# Shaping an antibody interface against a VOC family protein

The target, a VOC family protein from Pseudomonadota: MRIQGIYAALAATDIAVAEEFYTKLFDRGPDDRPMENLIQWRNVAGANIQIFKDGENAGSSLCTIVVPDMADARASLQAVGLRLSGEREGSFGKIAKLNDPDGNQITLAEPPR

The starting antibody Fv: VH: QVQLVQSGAEVKKPGASVKVSCKASGYTFTGYLIHWVRQAPGQGLEWMGYIYPSSGSTSYHQNFKDRVTMTRDTSISTAYMELSRLRSDDTAVYYCARGLHENSIRGGFGIWGQGTTVTVSS VL: DIVMSQSPSSLSASVGDRVTITCKSSQSLTNKNNGIALLAWYQQKPGKSPKLLIYWANKLQSGVPDRFSGSGSGTDFTLTISSLQPEDFATYYCQQSRLGFTFGQGTKLEIK

A model of the two together, with the target as the first chain:
Amino acid sequence: MRIQGIYAALAATDIAVAEEFYTKLFDRGPDDRPMENLIQWRNVAGANIQIFKDGENAGSSLCTIVVPDMADARASLQAVGLRLSGEREGSFGKIAKLNDPDGNQITLAEPPR
Amino acid sequence: QVQLVQSGAEVKKPGASVKVSCKASGYTFTGYLIHWVRQAPGQGLEWMGYIYPSSGSTSYHQNFKDRVTMTRDTSISTAYMELSRLRSDDTAVYYCARGLHENSIRGGFGIWGQGTTVTVSS
Amino acid sequence: DIVMSQSPSSLSASVGDRVTITCKSSQSLTNKNNGIALLAWYQQKPGKSPKLLIYWANKLQSGVPDRFSGSGSGTDFTLTISSLQPEDFATYYCQQSRLGFTFGQGTKLEIK
């Protein structure tokens, strides 16, 4: 099987509300809207992310975002009105959590050095 | 203090429109959904829709989508609900309500306006 | 729409009684990943706006007396008042927020 690309998907109940949230999170608007209920960001640190309308599955999506520096990430998110929660540190590095508008859980992870 | 203050009672004839206002104070208006809920005399609560004040994006219940328009003016922290082609069975108390958590669609409604009585009679 | 059915429709009780009100949804309201059920309970007195009592099925809203509690998951939920007070005579509504927003038909709690 020849693969041309892969998108990780997060389900949402309201595309317009989700779009505003992920535009803040990724610090830019979506790259494509292939259809009415689907928006896409390409090359978010080498990954492609899409948000699609799926009320049945909204709130159950998981995503981990790896950052080089948790303090810098926190400051950047604060500047756009997003607050991290559940910050913890250990041998695994640092982690924090952020929920999207439907309760999909986004984990920020700073690897140990 | 966080509150929602609605416009006063309205009396309308069938076929007219009504526009109810909901002024928010005490919190970041653009960060929370504003829902509209109505209650006919002696009846339960009926969700009509919401507006997301940051973008102006709306979501309407199917029963109202052809007759309702929800808008906002962020400069005065005010949401509006307009219901057109009124019928006698639109007689109800109309509430605005704020979503529970900032930047969230889901959850209960933590703050309610005082209600606006709309009477539709010929 | 997810249909919300409350039971009973009305109920008579005395001050000091333990009261339970049930709510059933046509679809599960519980997120399997985090266990959160998107179910709220409201109290409404005549001529007043609804007041949020419980959110996420079992979380007590700030300022609500602890004689109120919520339980349940999936499709079956219960509001409990452990020792009824004179001010608790009201109509109670459940509400789902998993897919759209739907209220139960209400339960009227009256003084016996």
């Amino acid at each position: 099987m020849r693969i041309q690309g892969i998108y990780a998907a997060l389900a949402a109940t309201d595309i317009a509300v989700a779009e505003e949230f992920y535009t803040k999170l990724f610090d830019r608007g979506p790259d494509d809207r292939p259809m009415e209920n689907l928006i896409q960001w390409r090359n978010v640190a080498g990954a492609n992310i899409q948000i699609f309308k799926d009320g049945e599955n909204a709130g159950s999506s998981l995503c981990t975002i790896v950052v080089p520096d948790m303090a810098d990430a926190r400051a950047s998110l604060q500047a756009v009105g997003l607050r991290l929660s559940g910050e913890r540190e250990g041998s695994f590095g640092k982690i924090a959590k952020l929920n999207d508008p439907d309760g999909n859980q986004i984990t920020l992870a700073e690897p140990p050095r | 203090q966080v509150q929602l203050v609605q416009s006063g009672a309205e009396v309308k004839k069938p076929g007219a429109s009504v526009k109810v206002s909901c002024k928010a104070s005490g919190y970041t208006f653009t960060g929370y959904l504003i829902h509209w809920v109505r209650q006919a005399p002696g009846q339960g609560l009926e969700w009509m829709g919401y507006i997301y004040p940051s973008s102006g994006s709306t979501s309407y219940h199917q029963n109202f989508k052809d007759r309702v328009t929800m808008t906002r003016d962020t400069s005065i922290s005010t949401a509006y609900m307009e219901l057109s082609r009124l019928r006698s069975d639109d007689t109800a108390v109309y509430y605005c309500a704020r979503g529970l958590h900032e930047n969230s669609i889901r959850g209960g409604f933590g703050i309610w306006g005082q209600g606006t009585t709309v009477t539709v009679s010929s | 729409d997810i249909v919300m059915s409350q039971s009973p429709s009305s109920l008579s009780a005395s001050v000091g009684d333990r009261v339970t009100i049930t709510c059933k949804s046509s679809q599960s309201l519980t997120n399997k990943n985090n266990g959160i059920a998107l179910l709220a309970w409201y109290q409404q007195k005549p001529g007043k706006s609804p007041k949020l009592l419980i959110y996420w099925a079992n979380k007590l809203q700030s300022g609500v007396p602890d004689r109120f509690s919520g339980s349940g998951s999936g499709t079956d939920f219960t509001l409990t008042i452990s020792s009824l007070q004179p001010e608790d005579f009201a109509t109670y509504y459940c509400q789902q927020s998993r897919l759209g927003f739907t209220f139960g038909q209400g339960t009227k709690l009256e003084i016996k």

Antibody residues carry the prefix H: (heavy chain) or L: (light chain), and target residues have none. Numbering is sequential along each chain and follows no antibody scheme.

On one side of the site, D14 leads into a helix bearing A16, V17, E20 and F21, with the G81–L82 loop nearby. On the other lies the glycine-rich stretch from G55 to S60. A turn containing P101 and D102, flanked by strand residues N99, N104 and Q105, completes the surface. At the start, CDR-H2 faces D14 and the helix, CDR-H3 reaches the turn, and the light chain meets the glycine-rich stretch.

All structures and binding effects described here are computed, and none has been measured. Each round is compared with the parent, the best design up to that point.

## Round 1: H:Y50N, H:S104I and H:R106S

Introduced into the parent, H:Y50N, H:S104I and H:R106S produce a large loss in predicted binding. In the parent, H:Y50 in CDR-H2 hydrogen-bonds to D14, and H:S104 in CDR-H3 grazes P101. H:R106 lies against A58 and D102, hydrogen-bonds to both backbones and forms a salt bridge with D102.

The variant cannot be placed reliably on the target. Losing the arginine's charge and the tyrosine's reach is a plausible cause, but the three effects cannot be separated. The parent stays.

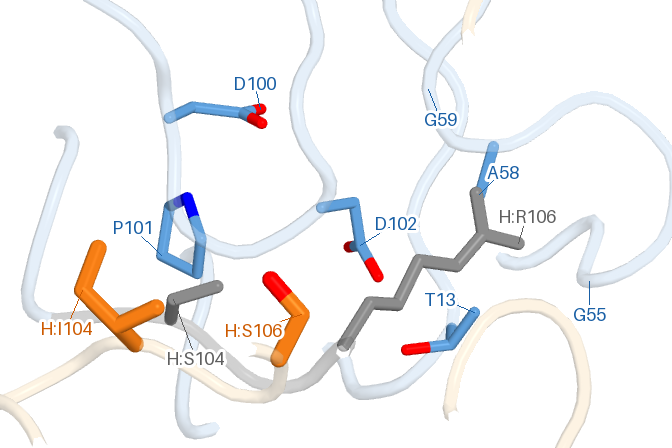
H:R106S and H:S104I near A58, P101 and D102, with old side chains in gray, new ones in orange and target residues in blue. Here and below, any dashes link polar atoms that lie close in one sampled model; some don't hold up in repeat predictions, and the text doesn't count them.

## Round 2: H:S57D

Carrying H:S57D, the binder is expected to attach far less firmly. The CDR-H2 serine only brushes D14 and A16, yet with aspartate there the complex has no dependable structure. The likely reason is repulsion between the new carboxylate and D14: even a peripheral residue has to suit the local charge. Serine is kept.

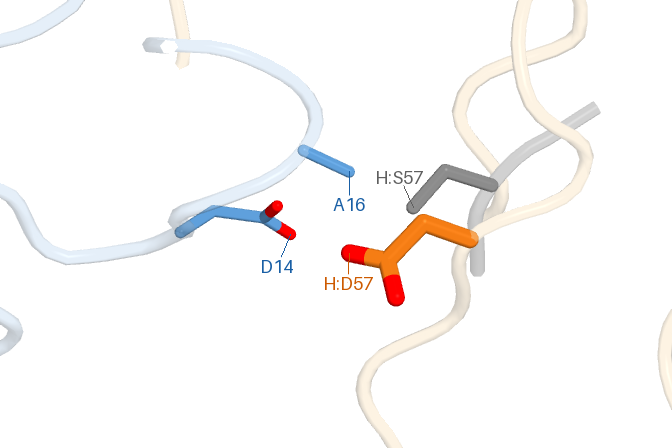
H:S57D beside target D14 and A16.

## Round 3: L:N31G

The prediction for L:N31G is probably no real difference in affinity. The CDR-L1 asparagine hydrogen-bonds to the G59 backbone, whereas glycine makes no consistent contact. Meanwhile L:N33 settles against S60, which may offset the loss. The substitution is not carried forward.

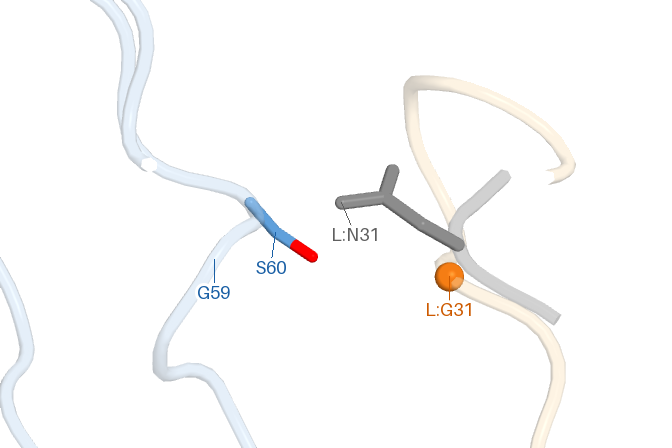
L:N31G beside target G59 and S60.

## Round 4: H:R106K and L:N33A

The pair H:R106K and L:N33A is worth a look, because it improves predicted binding. Lysine keeps the salt bridge and packing with D102 and the hydrogen bond to the A58 backbone, though it gives up arginine's other contacts. L:N33 hydrogen-bonds to the S60 backbone; alanine instead nestles against S60, N104 and Q105 and makes a main-chain hydrogen bond with G59.

Elsewhere, L:N31 gains packing on G59 and a bond to the G103 backbone, and H:Y52 gains a hydrogen bond to E20. The small alanine may let CDR-L1 sit closer, although neither substitution is tested alone. Both enter the parent.

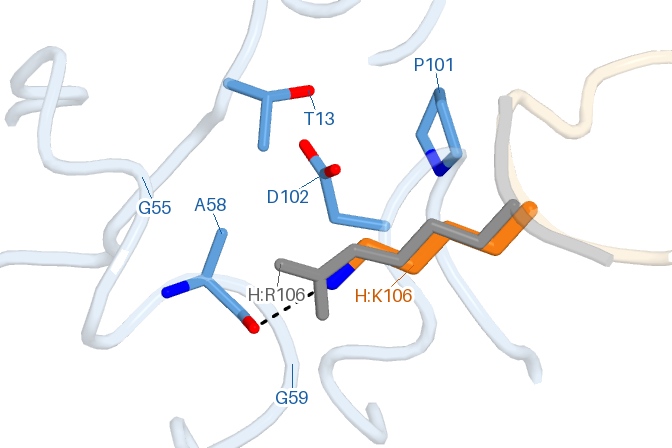
H:R106K among target A58, G59, P101 and D102.

## Round 5: L:R98S

For the L:R98S variant, modelled binding is much weaker than the parent's. This CDR-L3 arginine forms a salt bridge with E56 in the starting design but hardly touches it in the current parent. Serine only grazes G55.

Those direct contacts do not explain so large a loss. However, CDR-L1 also loosens: L:N31 loses its G59 packing and G103 bond, and L:K32 leaves S60. The arginine may support that loop or attract the acidic surface from a distance. It stays.

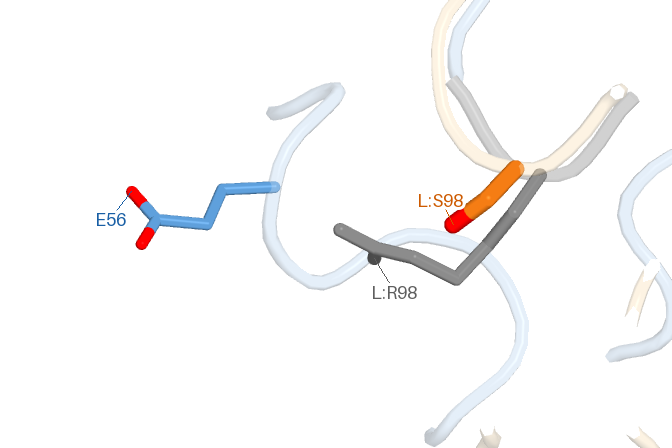
L:R98S beside target E56.

## Round 6: H:S54K and H:I105W

Placed in the parent, H:S54K and H:I105W produce a steep drop in computed binding. H:S54 hydrogen-bonds to E20, while H:I105 fits against V17 and P101 and pairs its backbone with that of P101.

No trustworthy binding mode emerges for the variant. Tryptophan may be too bulky for that space, and lysine, although opposite in charge to E20, may be too long to replace serine's bond. Either could be responsible, and both are dropped.

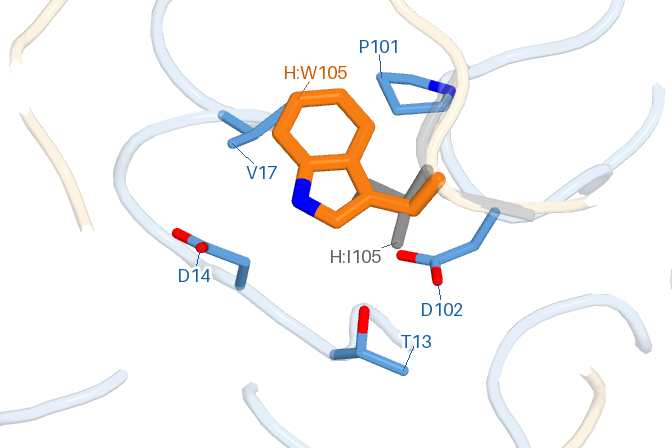
H:I105W laid onto the parent's pose, near target V17, P101 and D102.

## Round 7: H:N103F

With H:N103F, the binder is predicted to hold the target more firmly. The CDR-H3 asparagine hydrogen-bonds to the G81 backbone, whereas phenylalanine rests against K24, G81 and L82. Leucine and the carbon chain of lysine offer nonpolar surface, and covering it appears to be worth more than the lost bond. This variant becomes the parent.

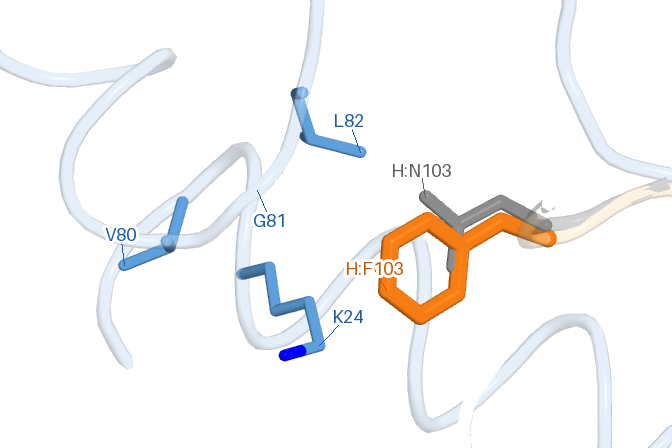
H:N103F beside target K24, G81 and L82.

## Round 8: H:F103Y and H:I105L

The computed verdict on H:F103Y with H:I105L is probably a large loss in affinity. Tyrosine still lies against K24, G81 and L82, and leucine keeps isoleucine's contacts with V17 and P101. Farther away, two hydrogen bonds to the target backbone disappear, from H:K106 to A58 and from L:N31 to G59.

Leucine branches one carbon farther out than isoleucine and may shift how the loops sit, but the added tyrosine hydroxyl could also contribute. The parent is unchanged.

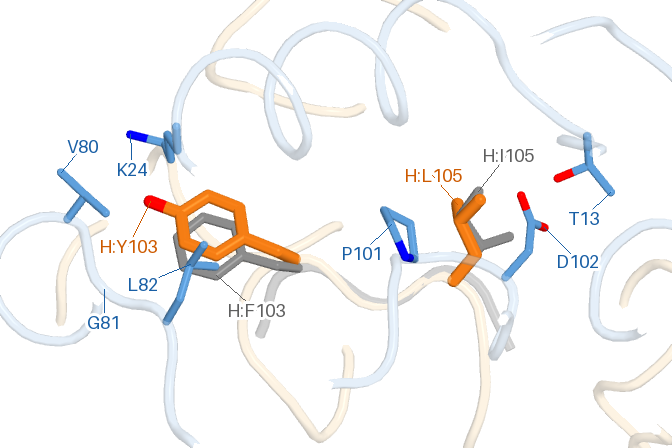
H:F103Y and H:I105L near target K24, G81, L82 and P101.

## Round 9: H:S55V, H:F103Y and H:S104M

The combination of H:S55V, H:F103Y and H:S104M deserves attention, because it strengthens modelled binding. Two serines that scarcely reach the target give way to nonpolar side chains: H:V55 covers A16 and E20, and H:M104 lies along N99 and P101. The ring at H:103 keeps L82, trades K24 and G81 for F21 and P101, and now hydrogen-bonds to the N99 backbone. H:S57 also gains a bond to D14.

The gain probably reflects fuller packing, though no single substitution can claim it. Tyrosine's fit here points suspicion at H:I105L in round 8, with the caveat that its neighbours differ. All three substitutions are carried forward.

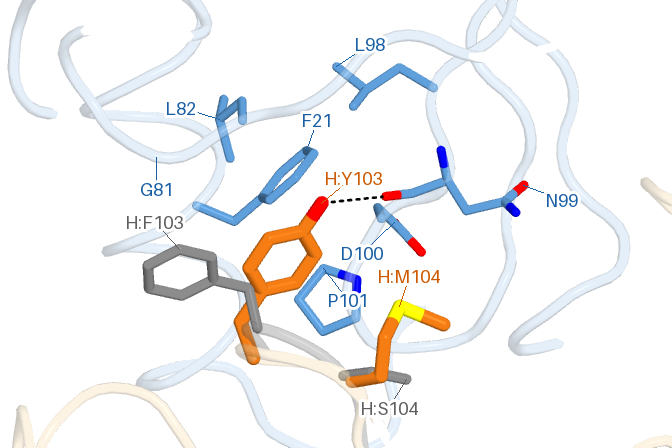
H:F103Y and H:S104M near target F21, L82, N99 and P101.

## Round 10: H:S57E, H:M104L and H:K106R

The variant assessed here carries H:S57E, H:M104L and H:K106R, and its predicted binding is far weaker than the parent's. In the parent, H:S57 bonds to D14, H:M104 covers N99 and P101, and H:K106 engages A58 and D102. The variant's placement is too uncertain to assign contacts.

Arginine at H:106 is accommodated in the starting design, while glutamate at H:57 echoes round 2. Repulsion from D14 is therefore the leading suspect, though unproven. None of the three is kept.

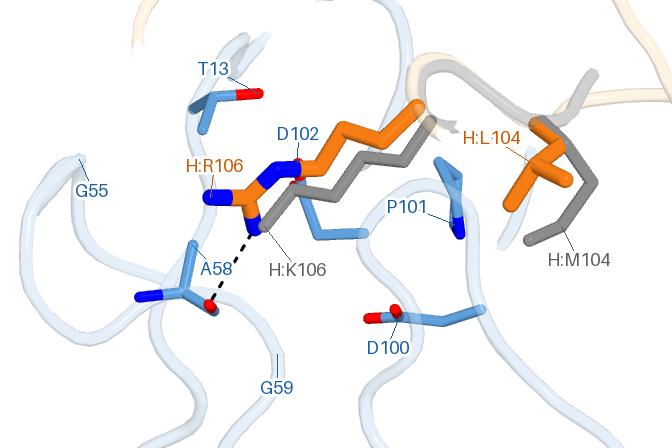
H:K106R and H:M104L near target A58, P101 and D102.

## Round 11: H:Y52L and H:V55A

Introduced together, H:Y52L and H:V55A produce a loss in expected binding. Leucine still touches V17 and E20 but cannot make tyrosine's hydrogen bond to E20. Alanine gives up valine's packing and only skims E20.

The bonds from H:S57 to D14 and H:Y103 to N99 also vanish, and H:Y103 shifts from P101 toward E20 and K24. Smaller side chains seem to weaken the grip on the helix. The parent stands.

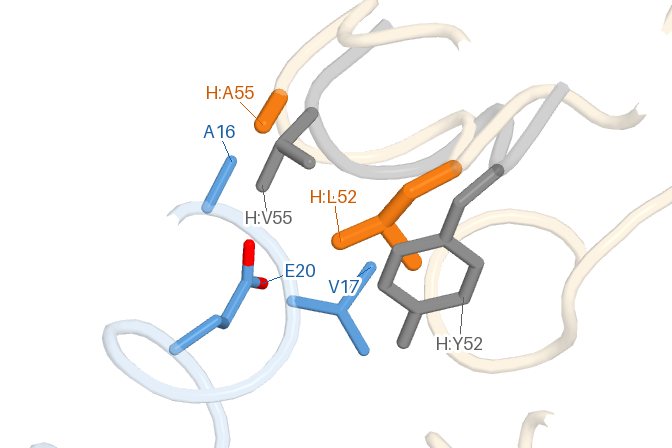
H:Y52L and H:V55A beside target A16, V17 and E20.

## Round 12: H:K106H, L:N31Q and L:N34L

Carrying H:K106H, L:N31Q and L:N34L, the binder is predicted to attach much less firmly. Histidine hydrogen-bonds to D102 but loses lysine's bond to A58, and it is usually uncharged. The longer glutamine at L:31 exchanges bonds to the G59 and G103 backbones for one to the D102 backbone. Leucine at L:34 touches N99 without asparagine's hydrogen bond.

H:S57 also loses its D14 bond, and L:A33 its N104 packing. A disturbed polar network is the likely cause, though the blame cannot be apportioned. All three are set aside.

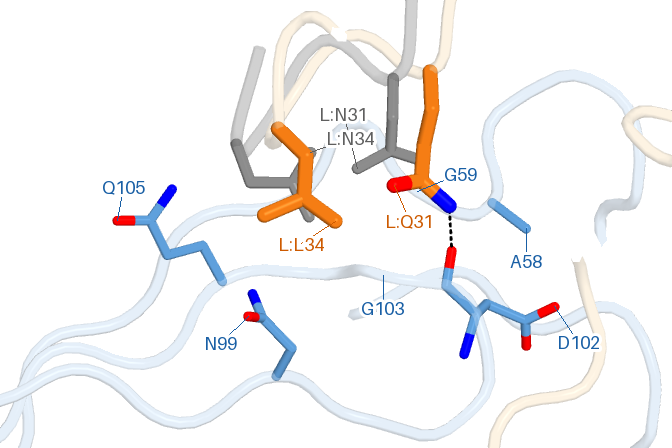
L:N31Q and L:N34L near target G59, N99, D102 and G103.

## Round 13: H:Y52T

The forecast for H:Y52T is probably a large fall in affinity. Threonine keeps contact with V17 but loses both the packing and the hydrogen bond with E20. H:V55 also leaves E20, H:S57 loses D14, and H:Y103 moves from F21 toward K24. Threonine is presumably too short to span this face of the helix, and tyrosine stays.

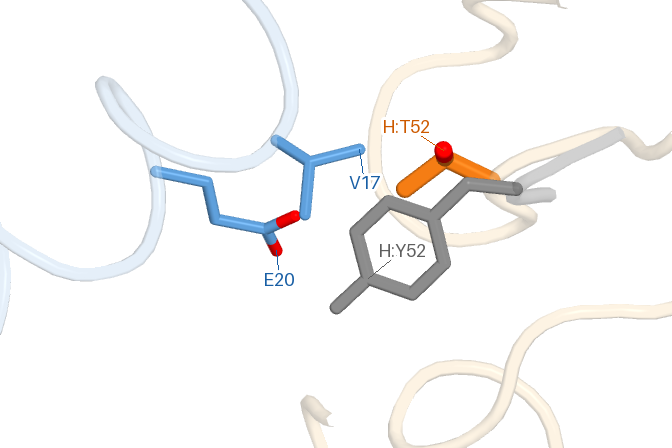
H:Y52T beside target V17 and E20.

## Round 14: H:Y52F

H:Y52F is worth a look, because it impairs predicted binding. Phenylalanine lacks only the hydroxyl, so it keeps the packing on V17 and E20 but not the hydrogen bond. New contacts, including H:L33 with V17, apparently fail to compensate as H:V55 leaves E20 and the H:S57–D14 and H:Y103–N99 bonds break.

Together with rounds 11 and 13, this suggests that both bulk and hydroxyl matter: losing the E20 bond is costly, and losing the packing too costs more. The parent is retained.

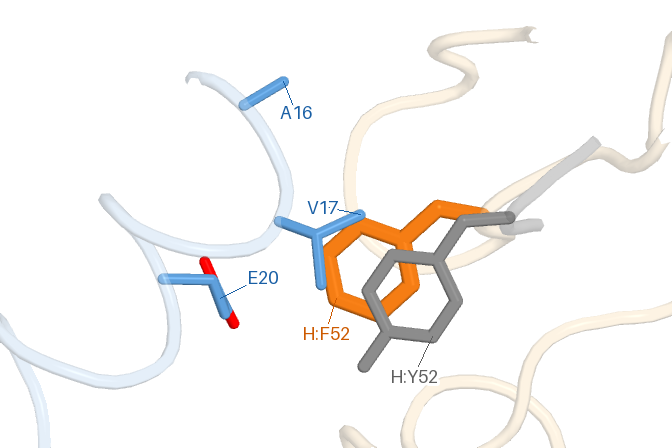
H:Y52F beside target A16, V17 and E20.

## The final design and what the target wants

The best design is the round 9 variant: VH: QVQLVQSGAEVKKPGASVKVSCKASGYTFTGYLIHWVRQAPGQGLEWMGYIYPSVGSTSYHQNFKDRVTMTRDTSISTAYMELSRLRSDDTAVYYCARGLHEYMIKGGFGIWGQGTTVTVSS VL: DIVMSQSPSSLSASVGDRVTITCKSSQSLTNKANGIALLAWYQQKPGKSPKLLIYWANKLQSGVPDRFSGSGSGTDFTLTISSLQPEDFATYYCQQSRLGFTFGQGTKLEIK

It carries H:S55V, H:N103Y, H:S104M, H:R106K and L:N33A. Its interface is modelled with confidence, and its predicted binding is far stronger than at the start.

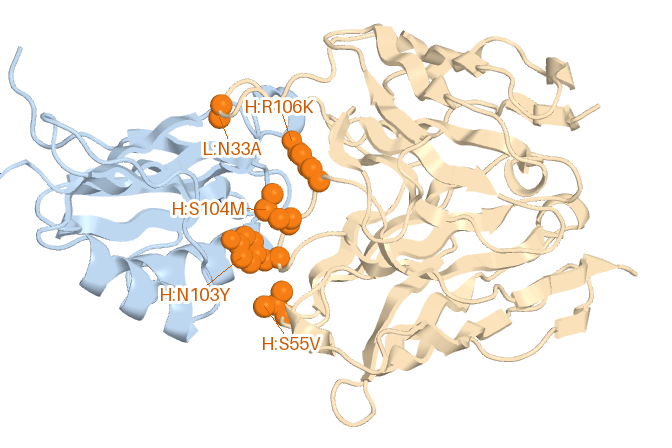
The final complex, with the target in pale blue, the binder in pale orange and side chains that differ from the start as orange spheres.

Along D14 and the helix, the predictions favor tyrosine at H:52 to both cover and hydrogen-bond E20, alongside compact nonpolar H:V55 and the hydroxyls of H:Y50, H:S54 and H:S57. Around P101 they favor a hydrophobic CDR-H3, with an aromatic ring at H:103, methionine at H:104 and isoleucine at H:105, followed by a positive lysine at H:106 beside D102. In the light chain they favor a small residue at L:33, hydrogen-bonding asparagines at L:31 and L:34, and arginine at L:98 despite its sparse contact. Several of these preferences rest on grouped substitutions.

The predictions argue against an acid at H:57, trimming H:Y52, and replacing L:R98 with a short neutral residue. More tentatively, they discourage reshaping H:I105 or giving up the charge at H:106.